# Notebook: a 78-residue minibinder on a PARP-type domain from Ktedonobacterales

The target was a PARP-type domain-containing protein from Ktedonobacterales, possibly one domain of a longer chain. PARP-family proteins are best known for transferring ADP-ribose from NAD+ onto other molecules.

Target sequence: MSTQCEWCGALLPGESSCQAIHEDLLNFEALNSIPHSIHFLHVTCFLIQHNRYSAEGLAWARSMLATNLKEGMTEEEHFRSLRTSEKTTSSSKRTWNFYRGADEAPLPKIVWTRTIVTIYPHIHDPRMYNEHVRQWSRSTLQDMIEQKVGVAYVED

The site lay mostly on two helical regions of the target, one between E23 and L47 and the other between E75 and E86, with S33, S92, K93 and Y99 contributing from loops. It mixed greasy residues (L26, A30, L31, V43, F79, L82) with acids (E75, E76, E86) and bases (R80, R83, K93). Every structure and every binding outcome below came from a prediction model; none was measured in a laboratory.

The starting binder was the first reference.

Starting design: MSEKYRLISQLDLFGMNETAGYYTKEQALSIIENWKKKLKLLGITNFEIEIDEEKKEITFTVYDEEEDEEYTFIFRRR

Co-folded model of the target and the binder:
């Protein structure tokens, strides 16, 4: 029997879950020295597609996907982007909630072109894993752009 | 296995502690070595590793001298 994830819409075989797949990906990454930029893209897409961000956090996440998908970005540049982001998003400096709270209504559901289940077949081949995480990230960003999700509030 | 280590610290250092597995001692130490390589890209090179068989812990301590901060990561087994 398969089930459909209520958040990302993935069709899950048997008794698996997106959370369990996410944890398997994390273990694969830790044991295979997967670049941190790839790890970041995976976690960000997972959190976006499972409605874990507040509206403001979602805008941040979209911006970070766009930054970290630029062609030719090095691991050093990736880490610089994280350290730069931390200067304004750390809990001591921000005035808004990063993650969706229990009392917040869920953000509108998005139809996702690719979900975490497309990554799972590749956890035995780091090169294919990295490429498919990038593909997942690009499709996530494009779906958000097309559906106008994660747009910062503009006063003017 | 009953002697597998799990990361139990809650400190966040750029998401590097986002792992949920159970690891052999050799695997946990390999993960720490990979973290050291990534931290060096941030300019962080001051590290300590302590293996305490009585507490059943492997402790990795990171000193960010430029920010005057210390981060501690603990792998623990049953």

## 1. Candidate F14→L, A20→R, K38→Q, L41→F

In the reference, the binder's F14 lay against the target's L82 and R83, and its backbone hydrogen-bonded to H36. A20 touched E23. K38 hydrogen-bonded to the backbone of I34 and covered H36 and F79, and L41 also sat on F79.

By the model, this candidate was about as likely to bind as the reference, which stayed in place. F41 spread over E75, E76 and F79, but L14 only grazed its neighbors, R20 made little of E23, and Q38 kept F79 alone. The wider aromatic at 41 may have offset contacts lost elsewhere, including the binder's E18 bond to H39.

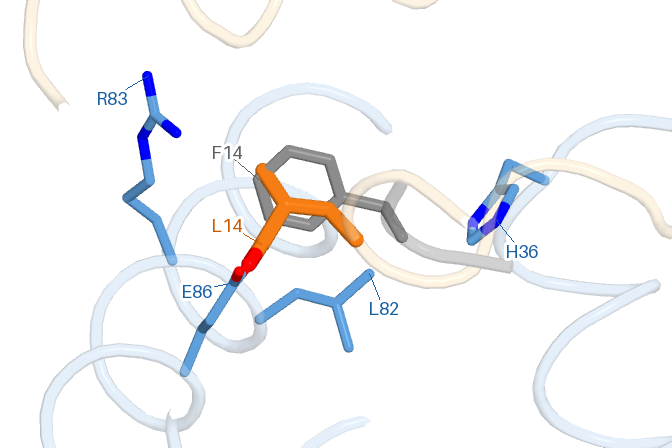
Close-up of F14→L near the target's H36, L82, R83 and E86, with the old side chain in gray, the new one in orange and the target's residues in blue. In every panel, a dashed line is a polar contact in that particular model; the text follows the consensus of the predictions, so the two can differ.

## 2. Candidate F14→N, E18→I, K38→H, L41→R

F14, K38 and L41 had the roles just described. E18 hydrogen-bonded to the target's H39 and lay against H39 and V43.

The candidate was predicted to diminish binding greatly, and the reference was kept. The model could not settle on a placement for the complex, so no new contacts can be read. A likely contributor was L41→R, which put a charge where a greasy side chain had met F79.

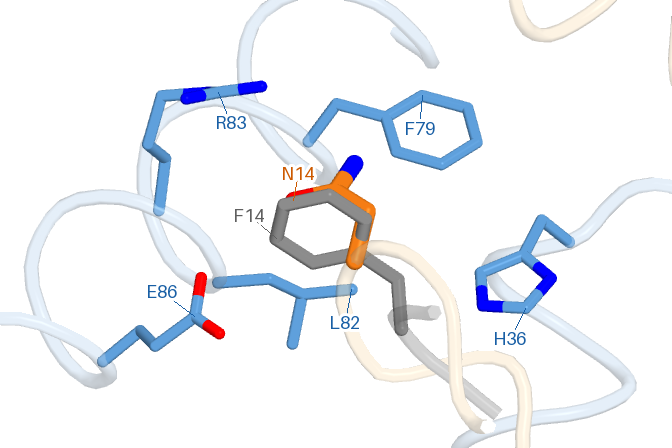
Close-up of F14→N, laid onto the earlier design's pose, near the target's H36, F79, L82, R83 and E86.

## 3. Candidate Y23→W, Q27→N, K38→R, L41→N

The binder's Y23 hydrogen-bonded to the target's N27 and covered L31, which Q27 also touched. K38 and L41 met F79, with K38 bonded to the backbone of I34 as well.

This one ranked lower than the reference and was not carried forward. The binder shifted on the target. W23 moved to L26, N27 of the binder scarcely reached L31, R38 bonded to H36, and N41 stayed on F79. New links appeared from D12 to R94 and from N17 to Y99, but the backbone bonds of F14 to H36 and G15 to H39 were gone. The shorter side chain at 27 may have loosened the hold on L31.

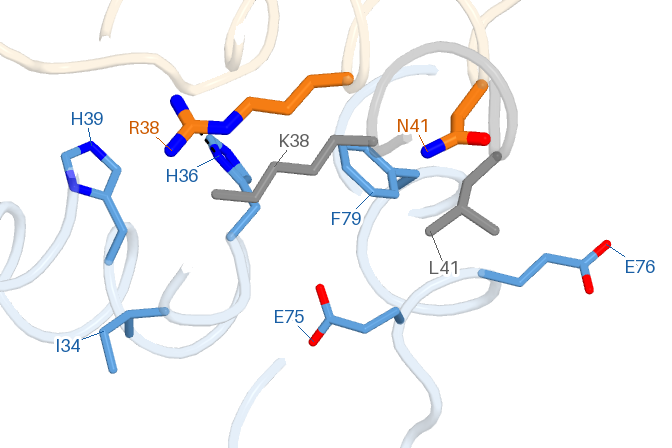
Close-up of K38→R and L41→N near the target's I34, H36, H39, E75, E76 and F79.

## 4. Candidate I31→W, N34→F

I31 nestled against the target's A30 and L31, while N34 hydrogen-bonded to S33.

The model expected a much weaker binder, so the reference did not change. W31 held no lasting contact and F34 only brushed I34. The binder moved, W35 came to rest on H36, and the loop around A20, G21 and Y23 lost its contacts with E23 and N27. The two larger side chains were probably too bulky for the original fit.

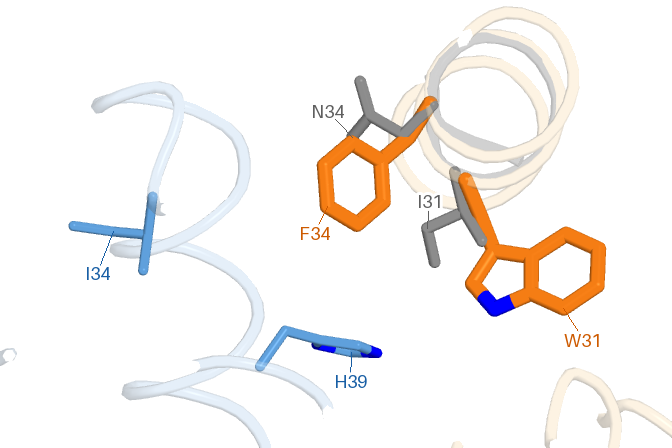
Close-up of N34→F and I31→W near the target's I34 and H39, with the old binder laid onto the new pose.

## 5. Candidate G21→Y, I31→L, I44→E, E67→D

The backbone of G21 hydrogen-bonded to the target's N27, and I31 covered A30 and L31. I44 and E67 came only lightly near R83.

Predicted binding fell sharply, and the reference stood. With no trustworthy placement, the four mutations cannot be separated. A large ring in place of glycine may have crowded the loop near N27; I31→L was a much milder change in chemistry.

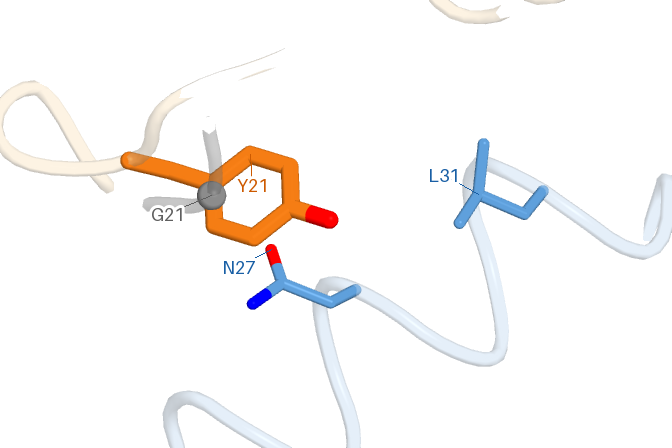
Close-up of G21→Y, laid onto the earlier design's pose, near the target's N27 and L31.

## 6. Candidate F14→L, E18→D, L41→H, L42→F

F14 covered L82 and R83, E18 bonded to H39, and the neighboring L41 and L42 both lay on the target's F79.

The candidate ranked worse than the reference and was set aside. L14 kept its backbone bond to H36, added one to E86 and leaned on E86. H41 remained on F79, and F42 reached both F79 and R83. D18, however, only skimmed L26, H39 and V43, and N34 lost its bond to S33. Aspartate is shorter than glutamate, which may explain the lost bond to H39.

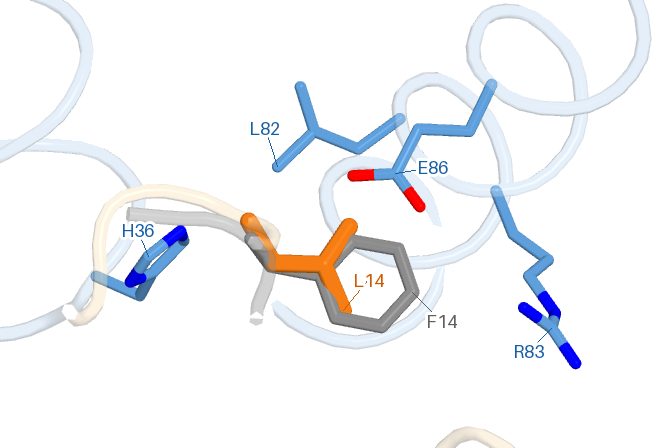
Close-up of F14→L near the target's H36, L82, R83 and E86.

## 7. Candidate F14→L, Q27→R

F14 again stood against L82 and R83, and Q27 against the target's L31.

By the model, this pair was far less likely to bind, and the reference remained. The placement was too uncertain to interpret. F14→L had also been present in the level first candidate, which casts some suspicion on Q27→R: it brought a positive charge up to greasy L31. Neither mutation was tested alone.

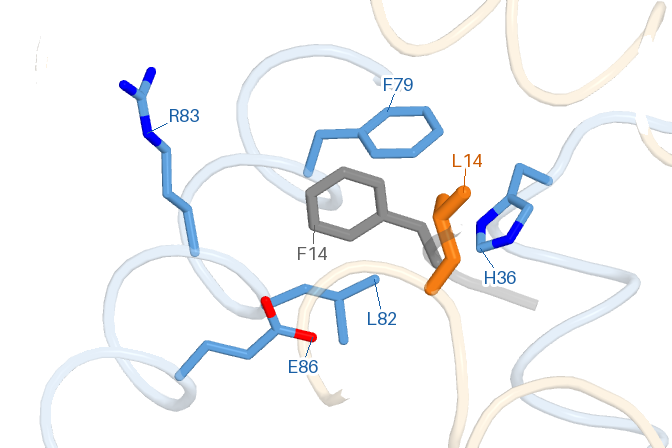
Close-up of F14→L near the target's H36, F79, L82, R83 and E86.

## 8. Candidate F14→L, E18→A, L41→R, D64→E

Besides the contacts of F14, E18 and L41, this set involved D64, which formed a salt bridge with the target's R83.

A much weaker binder was expected, and the reference was retained. Again the model gave no reliable arrangement. D64→E preserved the negative charge, whereas L41→R once more set a charge against F79, a plausible though unisolated cause.

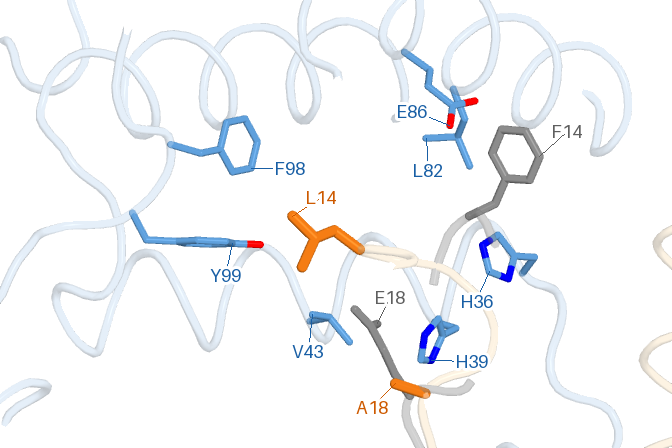
Close-up of F14→L and E18→A, laid onto the earlier design's pose, near the target's H36, H39, V43, L82, E86, F98 and Y99.

## 9. Candidate I31→K, D64→L

I31 met the target's A30 and L31; D64 paired with R83.

The prediction was for badly diminished binding, leaving the reference as it was. No dependable pose emerged. Lysine probably suited the greasy A30 and L31 surface poorly, though the loss of D64's charge beside R83 could have mattered as much.

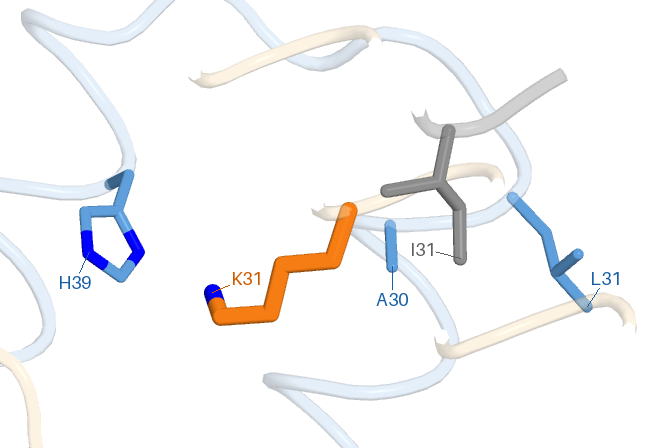
Close-up of I31→K near the target's A30, L31 and H39.

## 10. Candidate N34→D, L42→V

N34 hydrogen-bonded to the target's S33 and rested on it. L42 covered F79.

This candidate was predicted to boost binding, and it became the new reference, carrying both mutations forward. D34 still lay on S33, though its hydrogen bond was no longer seen. V42 touched F79 and R83, and the unchanged F14 now reached F79 too. The smaller valine may have made room for that approach, but the two mutations were not separated.

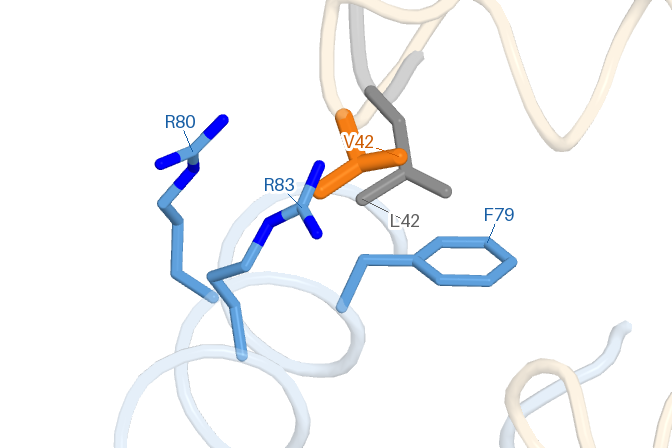
Close-up of L42→V near the target's F79, R80 and R83.

## 11. Candidate E18→R, Y23→F, K38→D, I49→T

In the new reference, E18 bonded to H39 and covered V43, Y23 bonded to the target's N27 and covered L31, and K38 bonded to the backbone of I34 and sat on F79. I49 had no steady contact with the target.

The candidate ranked higher, so it replaced the reference with all four mutations. R18 stayed on V43 without the bond to H39. F23 gave up its bond to N27 and covered both A30 and L31, a greasy surface that likely suits a ring without a hydroxyl. A20 gained L26 and a backbone bond to N27, and D34 bonded to S33. D38 kept F79 but stood near the like-charged E75, so its contacts do not explain a gain; nor do those of T49, which touched nothing on the target.

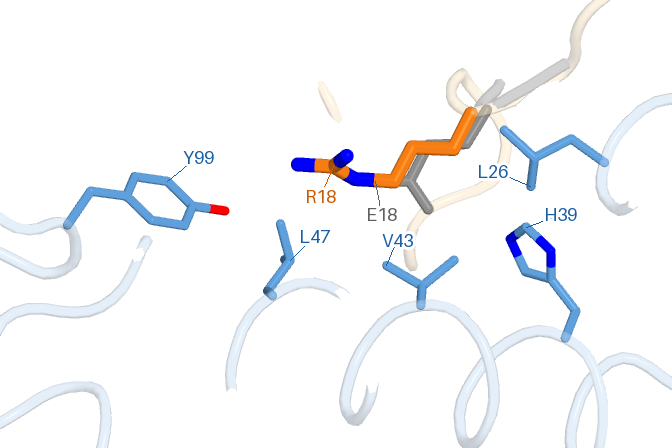
Close-up of E18→R near the target's L26, H39, V43, L47 and Y99.

## 12. Candidate Y22→V, E66→G

Y22 only grazed the target's N27, while E66 formed a salt bridge with R83.

The model saw no real difference in binding, and the reference held its place. V22 still skimmed N27. G66, with no charged side chain, lost the salt bridge, while Y71 gained a hydrogen bond to E86. D64, which also paired with R83 in the reference, may have made E66 partly redundant.

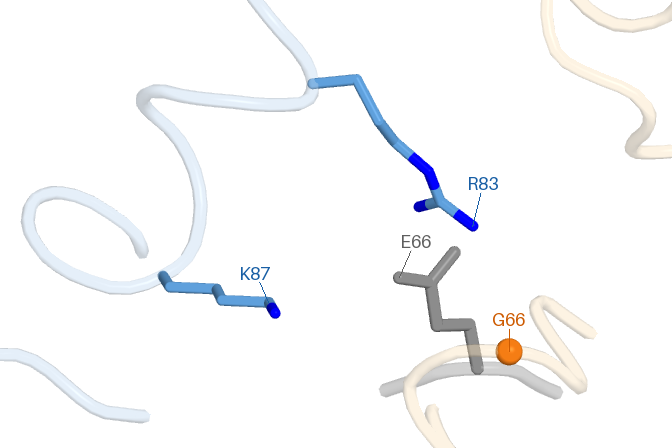
Close-up of E66→G near the target's R83 and K87.

## 13. Candidate G21→Q, D38→M

G21 now passed close to the target's N27 with little contact. D38 lay on F79, near E75.

Predicted binding dropped severely, and the reference was unchanged. The pose could not be resolved. As with tyrosine earlier, a larger residue at 21 may have crowded the loop. Methionine beside F79 looks chemically reasonable, so the contacts give no clear account of its part.

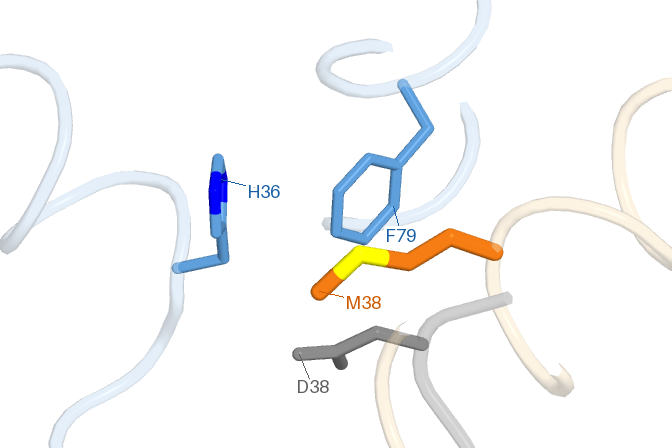
Close-up of D38→M near the target's H36 and F79.

## 14. Candidate L13→K, R18→Y, L41→A, V42→N

L13 came lightly near the target's E86, R18 covered V43, L41 spanned E75, E76 and F79, and V42 sat on F79.

The model rated this candidate far less likely to bind, so the reference persisted. Its placement was unreliable. L41→A and V42→N together removed much of the greasy surface facing F79, which is the likeliest reason, though not an isolated one.

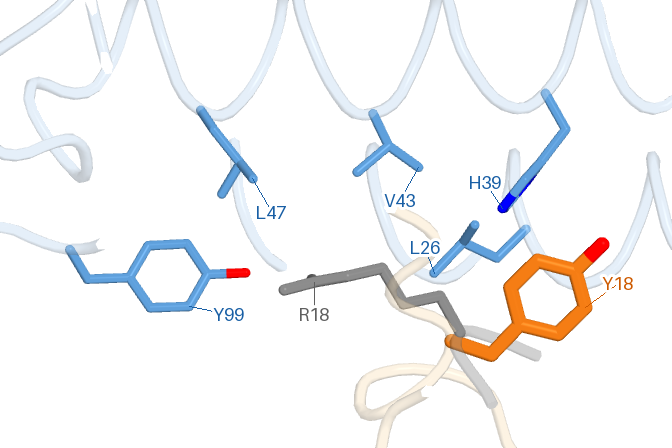
Close-up of R18→Y near the target's L26, H39, V43, L47 and Y99.

## 15. Candidate F14→Y, R18→A, V42→I, E67→D

F14 covered F79, L82 and R83 with its backbone bonded to H36. R18 met V43, V42 met F79, and E67 formed a salt bridge with the target's K93.

It was expected to be a weaker binder, and the reference was kept. Y14 retained every contact of F14 and added hydrogen bonds to R83 and E86; I42 touched F79 and R83. But A18 only brushed L26, H39 and V43, and D67 lost K93 and sat near the like-charged E86. The shorter side chains at 18 and 67 may have cost more than Y14 added.

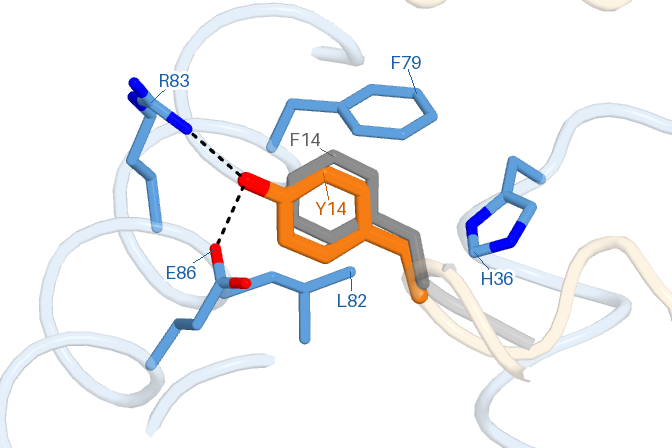
Close-up of F14→Y near the target's H36, F79, L82, R83 and E86.

## 16. Candidate F14→Y, F23→Y, D38→Y, Y71→V

F14 and F23 held their greasy contacts, D38 lay on F79 near E75, and Y71 lightly touched the target's E86.

This candidate ranked far worse, and the reference was not replaced. Y14 matched F14's contacts. Y23 bonded to N27 but lost A30. Y38 covered P35, H36 and F79 and bonded to the backbone of H36, while V71 held nothing. I44 gained R83 and E69 gained S90, yet L41 left F79 and A20 lost its backbone bond to N27. Bulky Y38 may have displaced L41, but the contacts do not fully explain so large a drop.

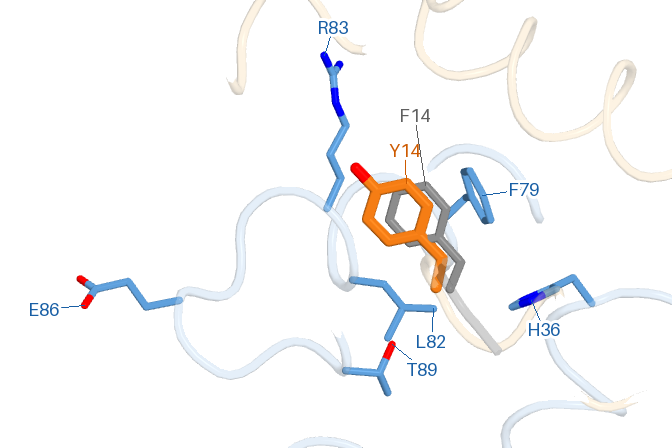
Close-up of F14→Y near the target's H36, F79, L82, R83, E86 and T89.

## The overall best

The best design was the eleventh candidate, carrying N34→D, L42→V, E18→R, Y23→F, K38→D and I49→T. It was predicted to bind far better than the start, with a confidently modelled interface.

Final design: MSEKYRLISQLDLFGMNRTAGYFTKEQALSIIEDWKKDLKLVGITNFETEIDEEKKEITFTVYDEEEDEEYTFIFRRR

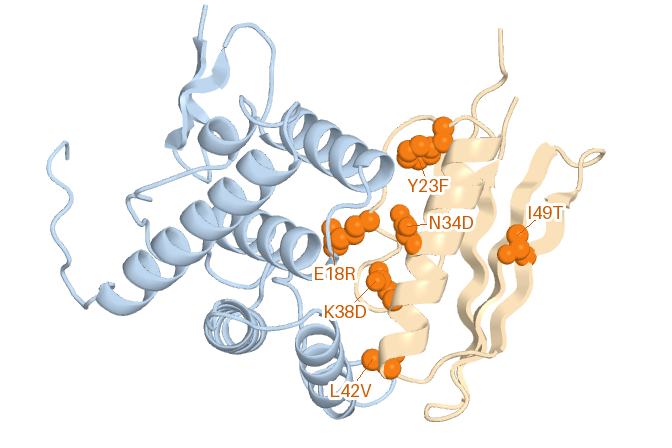
The whole final complex, with the target in pale blue, the binder in pale orange and the side chains that differ from the start shown as orange spheres.

## What this target wants from a binder

The predictions favor a greasy core. Position 14 carried an aromatic ring over the target's F79, L82 and R83, with its backbone bonded to H36. Leucine there was at best level, and tyrosine appeared only in weaker candidates, always in company. Positions 41 and 42 covered F79: leucine and valine served in the best design, phenylalanine at 41 was tolerated once, and candidates with polar, charged or very small residues at 41 all fell behind.

Near A30 and L31, the predictions favor phenylalanine at 23 and isoleucine at 31, and they advise against positive charge at 27 or 31. Glycine is the safer choice at 21, since both larger replacements came with steep losses. At 34, a small polar or acidic side chain suited S33; a bulky ring did not.

At 18, a long side chain over V43 seems useful: arginine was in the best design, and both alanine candidates ranked lower. Position 38 is unsettled, because aspartate arrived with a gain despite facing E75.

Along the edge, acids at 64, 66 and 67 suited R83 and K93, and E69 bonded to S92. E66 looked dispensable, while candidates that changed D64 or shortened E67 fared worse. Most mutations came in groups, so these preferences are leads to test one at a time.